User: The target is a bacterial DUF3781 domain-containing protein: MITKMNDTKCELIQNLDKLHTTDLGVGRIKKNLSLDVDDVVKWCSDKIMKPNAVISRKGKNWYIDIDDCEITVNTYSYTIITAHKVKK

The starting binder is a nanobody: EVQLVESGGGLVQAGGSLRLSCAASGFTSDNYINYWYRQAPGKQRVVVASILPSGFLYYSNSVKGRFTISRDNAKNTVYLQMNSLKPEDTAVYYCARLGRRRGEWELHWGQGTQVTVSS

The two are predicted to dock like this:
Amino acid sequence: MITKMNDTKCELIQNLDKLHTTDLGVGRIKKNLSLDVDDVVKWCSDKIMKPNAVISRKGKNWYIDIDDCEITVNTYSYTIITAHKVKK
Amino acid sequence: EVQLVESGGGLVQAGGSLRLSCAASGFTSDNYINYWYRQAPGKQRVVVASILPSGFLYYSNSVKGRFTISRDNAKNTVYLQMNSLKPEDTAVYYCARLGRRRGEWELHWGQGTQVTVSS
Repeated sequence: MITKMNDTKCELIQNLDKLHTTDLGVGRIKKNLSLDVDDVVKWCSDKIMKPNAVISRKGKNWYIDIDDCEITVNTYSYTIITAHKVKK
Repeated sequence: EVQLVESGGGLVQAGGSLRLSCAASGFTSDNYINYWYRQAPGKQRVVVASILPSGFLYYSNSVKGRFTISRDNAKNTVYLQMNSLKPEDTAVYYCARLGRRRGEWELHWGQGTQVTVSS
């Protein structure tokens, strides 16, 4: 059996090992999400890997919506720019 | 011809272990993402573990710490070591491979193997 997959999601997931962020990005993400983890990049990567993650591209960024969070990743550099809670 | 063949399923008592294998053939690229999915009775098929070409590992929260995905590239085989099994792990387990073919991303599925965990 073969299932056709979305190009945008597969492109990001294929290159997940390239994800990174800056020292300022770590602080911003931890503050925005009240997150207490040692590895913010791994935390984001695990969220992106969830099957119900919705990944879209808008301009130069991917936006990943998962678990009432939105993660923003630059499509050129694979930099995690930010992540924050999304209110409904 | 692309084939994924699961093996190693069966009946096991709670607290026991099983090792599932997924032998792949007919793939012309080694740049693929390998998944283990499971489908419990009356439930949707869900991801339990993944391994990326880079070696990045993902586990669902329900199996984290109990299951281990691994691969042997020389044998073109992916494994799922399942420890501390619980009755709620009872499901049909599927391996799947994500790869790009003719410009499109395709997820290829095996036939599934039954795992039954008795109390």

How does it sit?

Reply: With each chain numbered sequentially, rather than by an antibody scheme, binder Trp105, Leu107 and Trp109 form backbone hydrogen bonds with target Met5, Thr3 and Met1, like paired strands. CDR1 meets target Ile13 and Gln14, while CDR2 covers a helical surface including Leu16 and Met49. All structures and outcomes here are computed predictions, not measurements.

User: Call the best design so far the template. Does H108R lose or gain affinity relative to it?

Reply: It loses predicted affinity. In CDR3, His108 rests against target Ile2, a hydrophobic neighbour that may suit a ring better than a long, charged arginine. The mutant cannot be placed reliably, so its contacts are unknown.

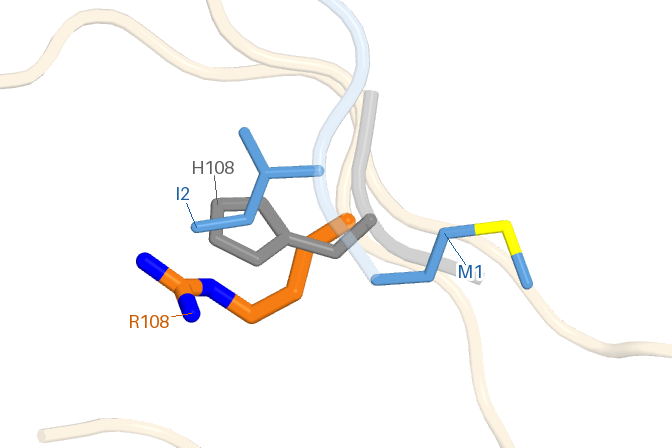
H108R beside target Met1 and Ile2, with the old side chain gray, the new one orange and target residues blue. Only one of the repeated predictions is pictured each time, with dashes for its possible hydrogen bonds; the text counts only contacts that most of the models share.

User: Is F56M going to bind worse?

Reply: No, about equally in the prediction, so the template stays. CDR2's Phe56 touches target Leu16, Lys42, Ser45 and Met49. Methionine keeps all but Lys42, apparently supplying similar hydrophobic bulk, while binder Arg100 and Trp105 pick up target Glu11.

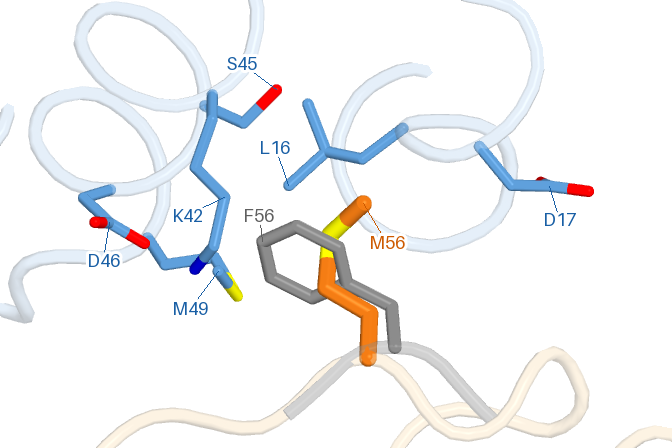
F56M with target Leu16, Lys42, Ser45 and Met49.

User: Does P53L+Y58M+L98I lose affinity?

Reply: Yes, a large loss is predicted, with no dependable pose. In the template, binder Pro53 grazes target Gln14, Tyr58 lies against Met49 and Lys50, and Leu98 meets Met5 and Cys10. No single edit can be blamed.

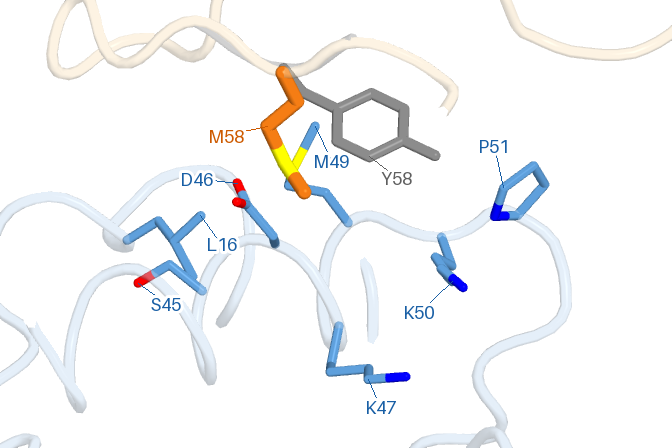
Y58M laid onto the template's pose, near target Met49 and Lys50.

User: Does L107W lose or gain affinity?

Reply: It loses heavily in the prediction. Binder Leu107 pairs its backbone with target Thr3 and leans on Met5. Tryptophan may be too bulky for that pairing, though the mutant's placement is too uncertain to tell.

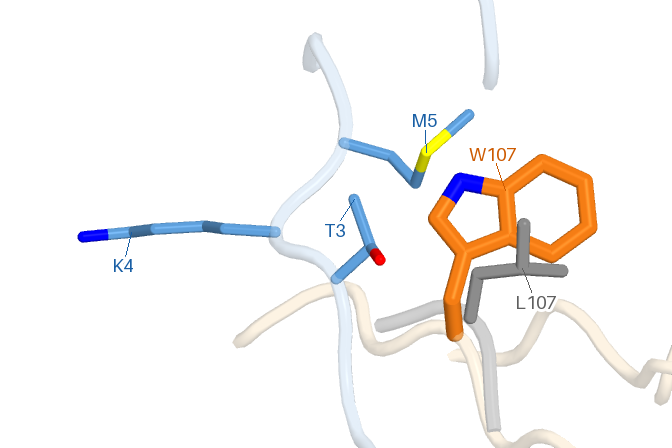
L107W laid onto the template's pose, beside target Thr3, Lys4 and Met5.

User: Will N31A bind worse?

Reply: Yes, it is predicted to bind worse. CDR1's Asn31 hydrogen-bonds to target Gln14, which alanine's methyl group cannot do. That is a plausible cause, although no clear pose emerges.

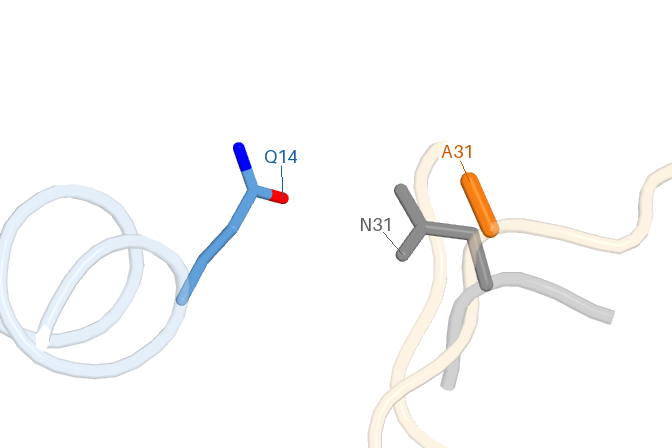
N31A beside target Gln14.

User: Does E104Q lose affinity?

Reply: Yes, predicted affinity is lost. CDR3's Glu104 forms a salt bridge with target Lys4. The mutant's contacts are unresolved, but glutamine keeps the size while dropping the charge, suggesting that the charge matters.

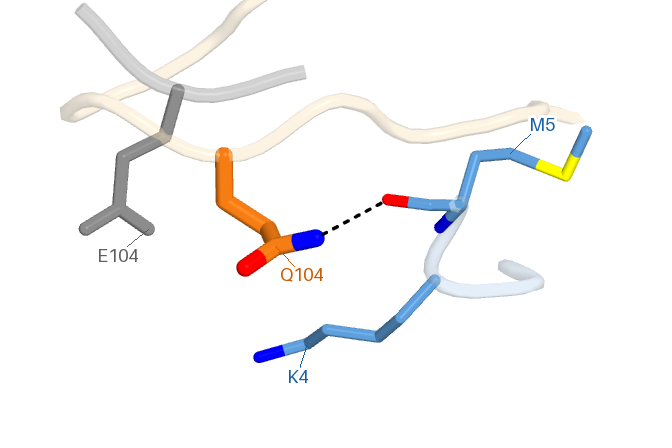
E104Q beside target Lys4 and Met5.

User: Does I33T+G99V+E106L lose or gain affinity?

Reply: It gains predicted affinity and becomes the template. In CDR1, Thr33 replaces isoleucine's packing against target Ile13 and Gln14 with a hydrogen bond to Gln14. In CDR3, Leu106 keeps target Ile2 and adds Lys4, while position 99 has no stable contact before or after. Binder Ser54 also gains a hydrogen bond to target Asp17. This mutant alone cannot apportion the credit.

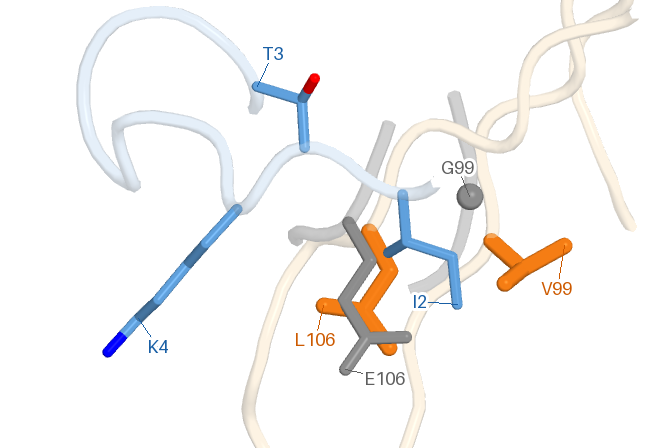
E106L and G99V with target Ile2, Thr3 and Lys4.

User: Is Y58K going to bind worse?

Reply: Yes, far worse by prediction. In the current template, CDR2's Tyr58 contacts target Leu16, Ser45, Asp46 and Met49 and hydrogen-bonds to Asp46. Lysine could in principle pair with that aspartate, but probably cannot replace the ring's broad surface. No trustworthy pose results.

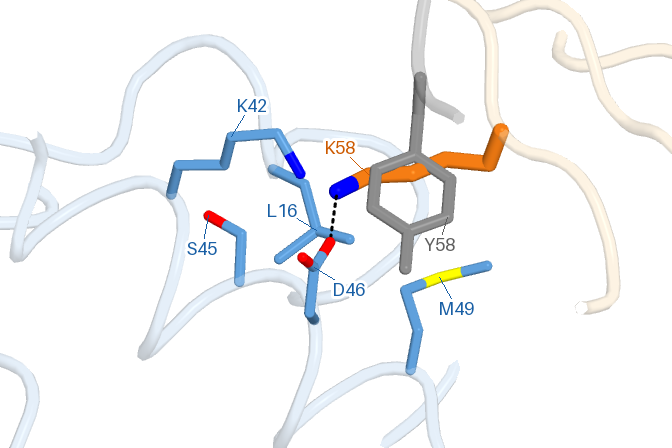
Y58K among target Leu16, Ser45, Asp46 and Met49.

User: Does Y35H+L52D+L106I lose affinity?

Reply: Yes, computed affinity falls sharply, and the binding geometry is uncertain. In the template, binder Tyr35 brushes target Ile13, Gln14 and Met49, Leu52 lies against Asp17, and Leu106 covers Ile2 and Lys4. Asp52 might repel target Asp17, but its effect is not isolated.

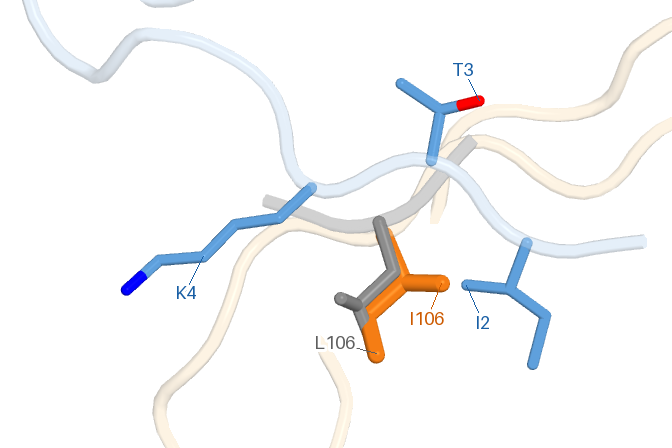
L106I laid onto the template's pose, beside target Ile2, Thr3 and Lys4.

User: Does T33I lose or gain affinity?

Reply: It loses predicted affinity. Restoring isoleucine recovers packing against target Ile13 and Gln14 but removes the hydrogen bond, and binder Leu98 loses Gln14 too. This reversal supports Thr33 in its own right, probably as a polar partner for the glutamine.

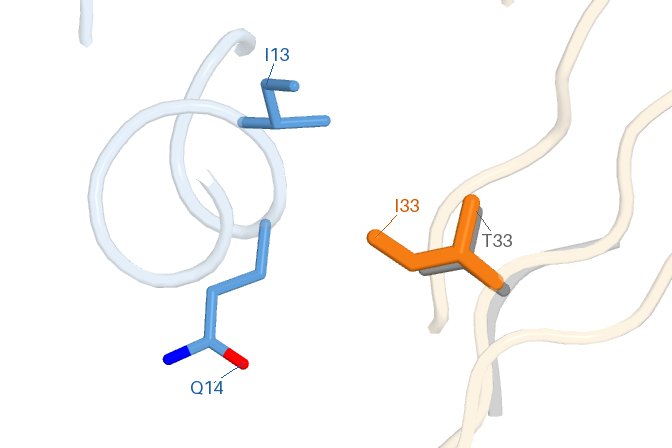
T33I beside target Ile13 and Gln14.

User: Will Y59K bind worse?

Reply: No, it is predicted to bind better, and it becomes the template. This CDR2 position hydrogen-bonds to target Lys42 through the backbone with either residue. Binder Asn61 loses its bond to Lys42 and Leu98 its contact with target Gln14, so the contacts do not explain the gain.

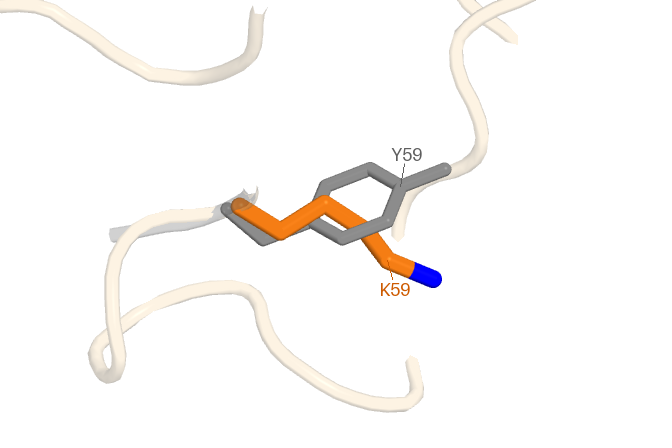
Y59K, with no target residue close enough to draw.

User: Does L106E lose affinity?

Reply: Yes, modelled affinity drops. Glutamate keeps target Ile2 but gives up Lys4, and binder Glu104 also loses its packing against that lysine. New contacts from binder Asn61 and Leu98 evidently do not compensate. Leucine may fit the lysine's hydrocarbon stem better than a second acid does.

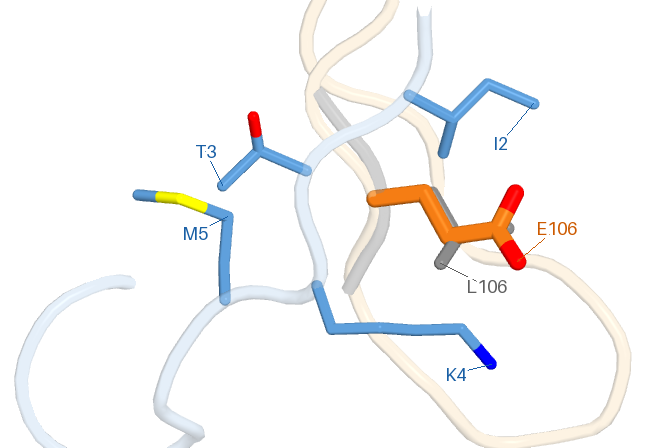
L106E beside target Ile2 and Lys4.

User: Does Y32Q+S54K+L98V lose or gain affinity?

Reply: It loses a great deal of predicted affinity. Binder position 32 only skims target Gln14 either way. Lys54 turns serine's hydrogen bond with target Asp17 into a salt bridge, while the shorter Val98 keeps target Met5 but loses Cys10. Framework contacts with target Pro51 also disappear, as does Tyr58's with Leu16. Lost packing may outweigh the salt bridge, but the edits cannot be separated.

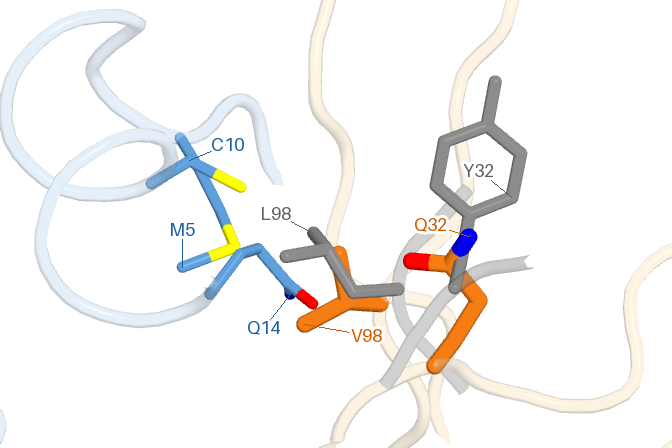
L98V and Y32Q with target Met5, Cys10 and Gln14.

User: Is Y58G going to bind worse?

Reply: Yes, far weaker binding is expected. Without a side chain, Gly58 hardly reaches target Met49 and loses Leu16, Ser45 and Asp46, including the hydrogen bond. Binder Gln44 and Val46 also leave target Pro51, suggesting that the tyrosine anchors this side of the interface.

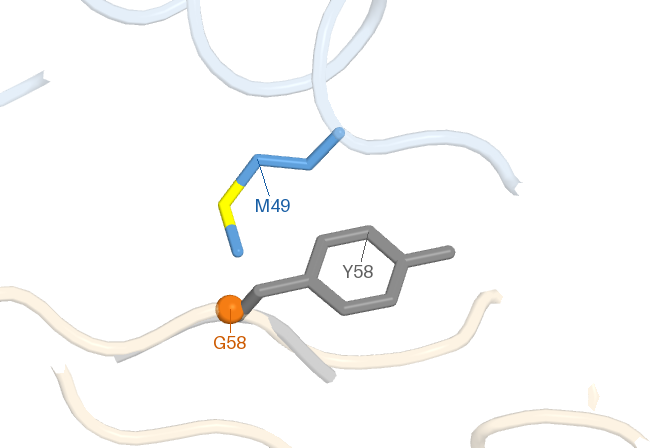
Y58G near target Met49, with the old binder laid onto the new pose.

User: Does L98R lose affinity?

Reply: Yes, the predicted loss is large. CDR3's Leu98 sits against target Met5 and Cys10, a nonpolar patch where a long, charged side chain is probably hard to bury. There is no reliable mutant pose to confirm this.

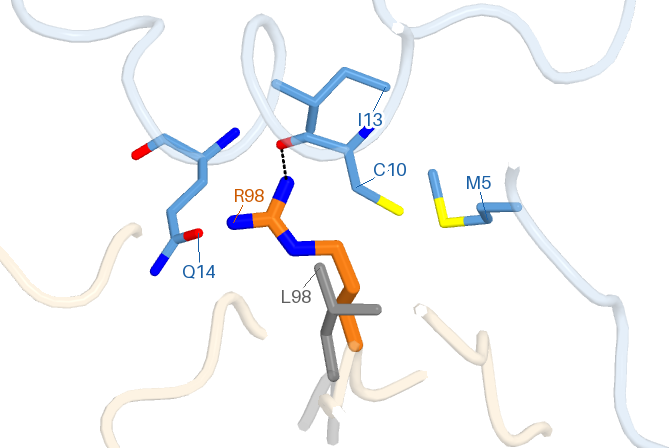
L98R with target Met5, Cys10, Ile13 and Gln14.

User: Does Y58Q lose or gain affinity?

Reply: It loses greatly in the prediction and finds no settled placement. Glutamine can form hydrogen bonds, as Tyr58 does with target Asp46, but lacks the ring that covers Leu16 and Met49. Together with lysine and glycine, this suggests that the site needs tyrosine's shape.

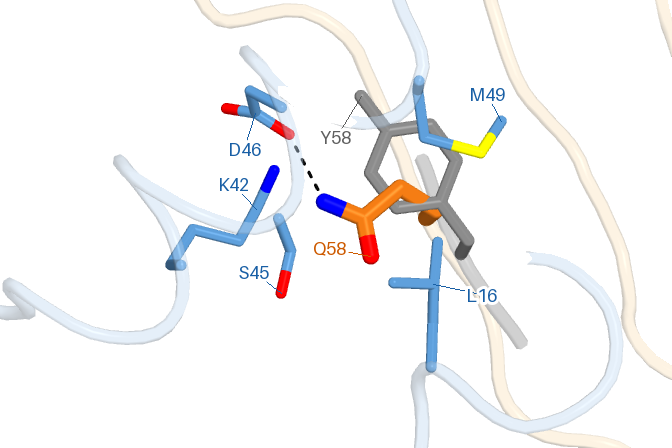
Y58Q among target Leu16, Asp46 and Met49.

User: Will F56Y+L107T+H108I bind worse?

Reply: Yes, predicted binding is worse. Binder Tyr56 keeps target Asp17 but loses Leu16, Thr107 retains both the Thr3 backbone bond and Met5, and Ile108 only brushes Met1 and Ile2, where histidine rests on Ile2. Binder Leu98 also loses target Met5. Thinner hydrophobic packing may be responsible despite new hydrogen bonds elsewhere, though no edit is isolated.

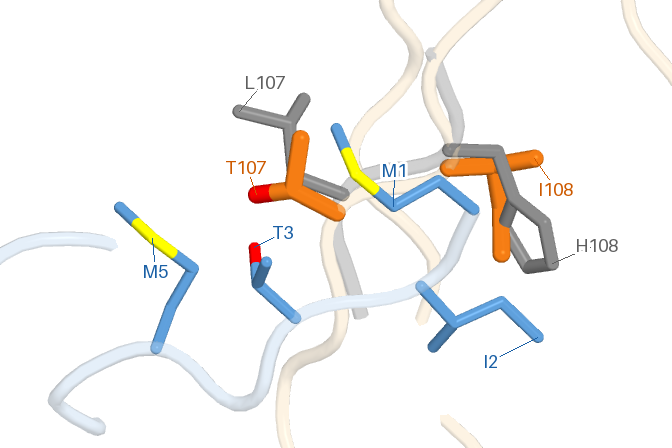
L107T and H108I beside target Met1, Ile2, Thr3 and Met5.

User: Does N34D lose affinity?

Reply: No, it gains predicted affinity and becomes the template. Neither residue at this CDR1 position holds a lasting target contact. Binder Leu98 regains target Gln14, so the effect may be indirect, but the contacts offer no firm explanation.

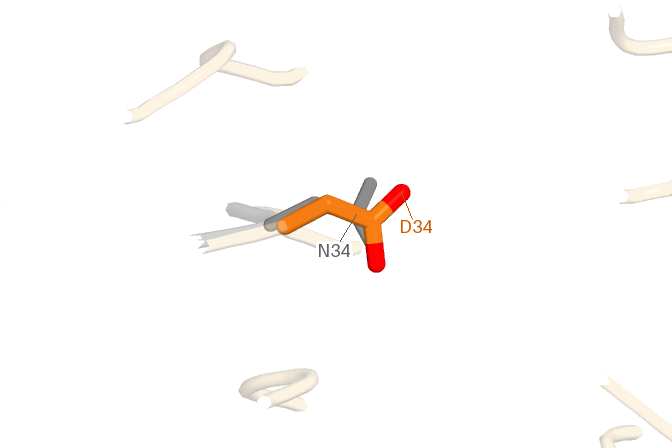
N34D, with no target residue close enough to draw.

User: Which design is best overall?

Reply: The one carrying I33T+N34D+Y59K+G99V+E106L. It is predicted to bind far better than the start, with moderate confidence in its interface.

Its sequence is: EVQLVESGGGLVQAGGSLRLSCAASGFTSDNYTDYWYRQAPGKQRVVVASILPSGFLYKSNSVKGRFTISRDNAKNTVYLQMNSLKPEDTAVYYCARLVRRRGEWLLHWGQGTQVTVSS

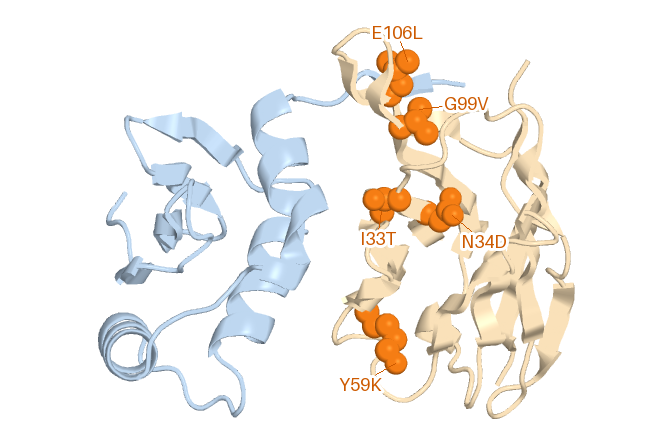
The final complex, with the target pale blue, the binder pale orange and side chains that differ from the start as orange spheres.

User: What does this target want from a binder?

Reply: The predictions favor backbone pairing between binder Trp105, Leu107 and Trp109 and the target's N-terminal segment. Around it, they favor an acid at binder position 104 for target Lys4, leucine at 106 across Ile2 and Lys4, histidine at 108 against Ile2, and leucines at 98 and 107 against Met5.

On the helical surface, they favor binder Tyr58 covering target Leu16 and Met49 and bonding to Asp46, and small polar residues at binder positions 31 and 33 near target Gln14. Binder position 56 accepts phenylalanine or methionine, at least in the starting design. Binder Asp34 and Lys59 help for reasons that remain unclear.

The predictions disfavor removing the binder's ring at 58, placing arginine at 98 or 108, enlarging 107 to tryptophan, neutralizing 104 or returning an acid to 106.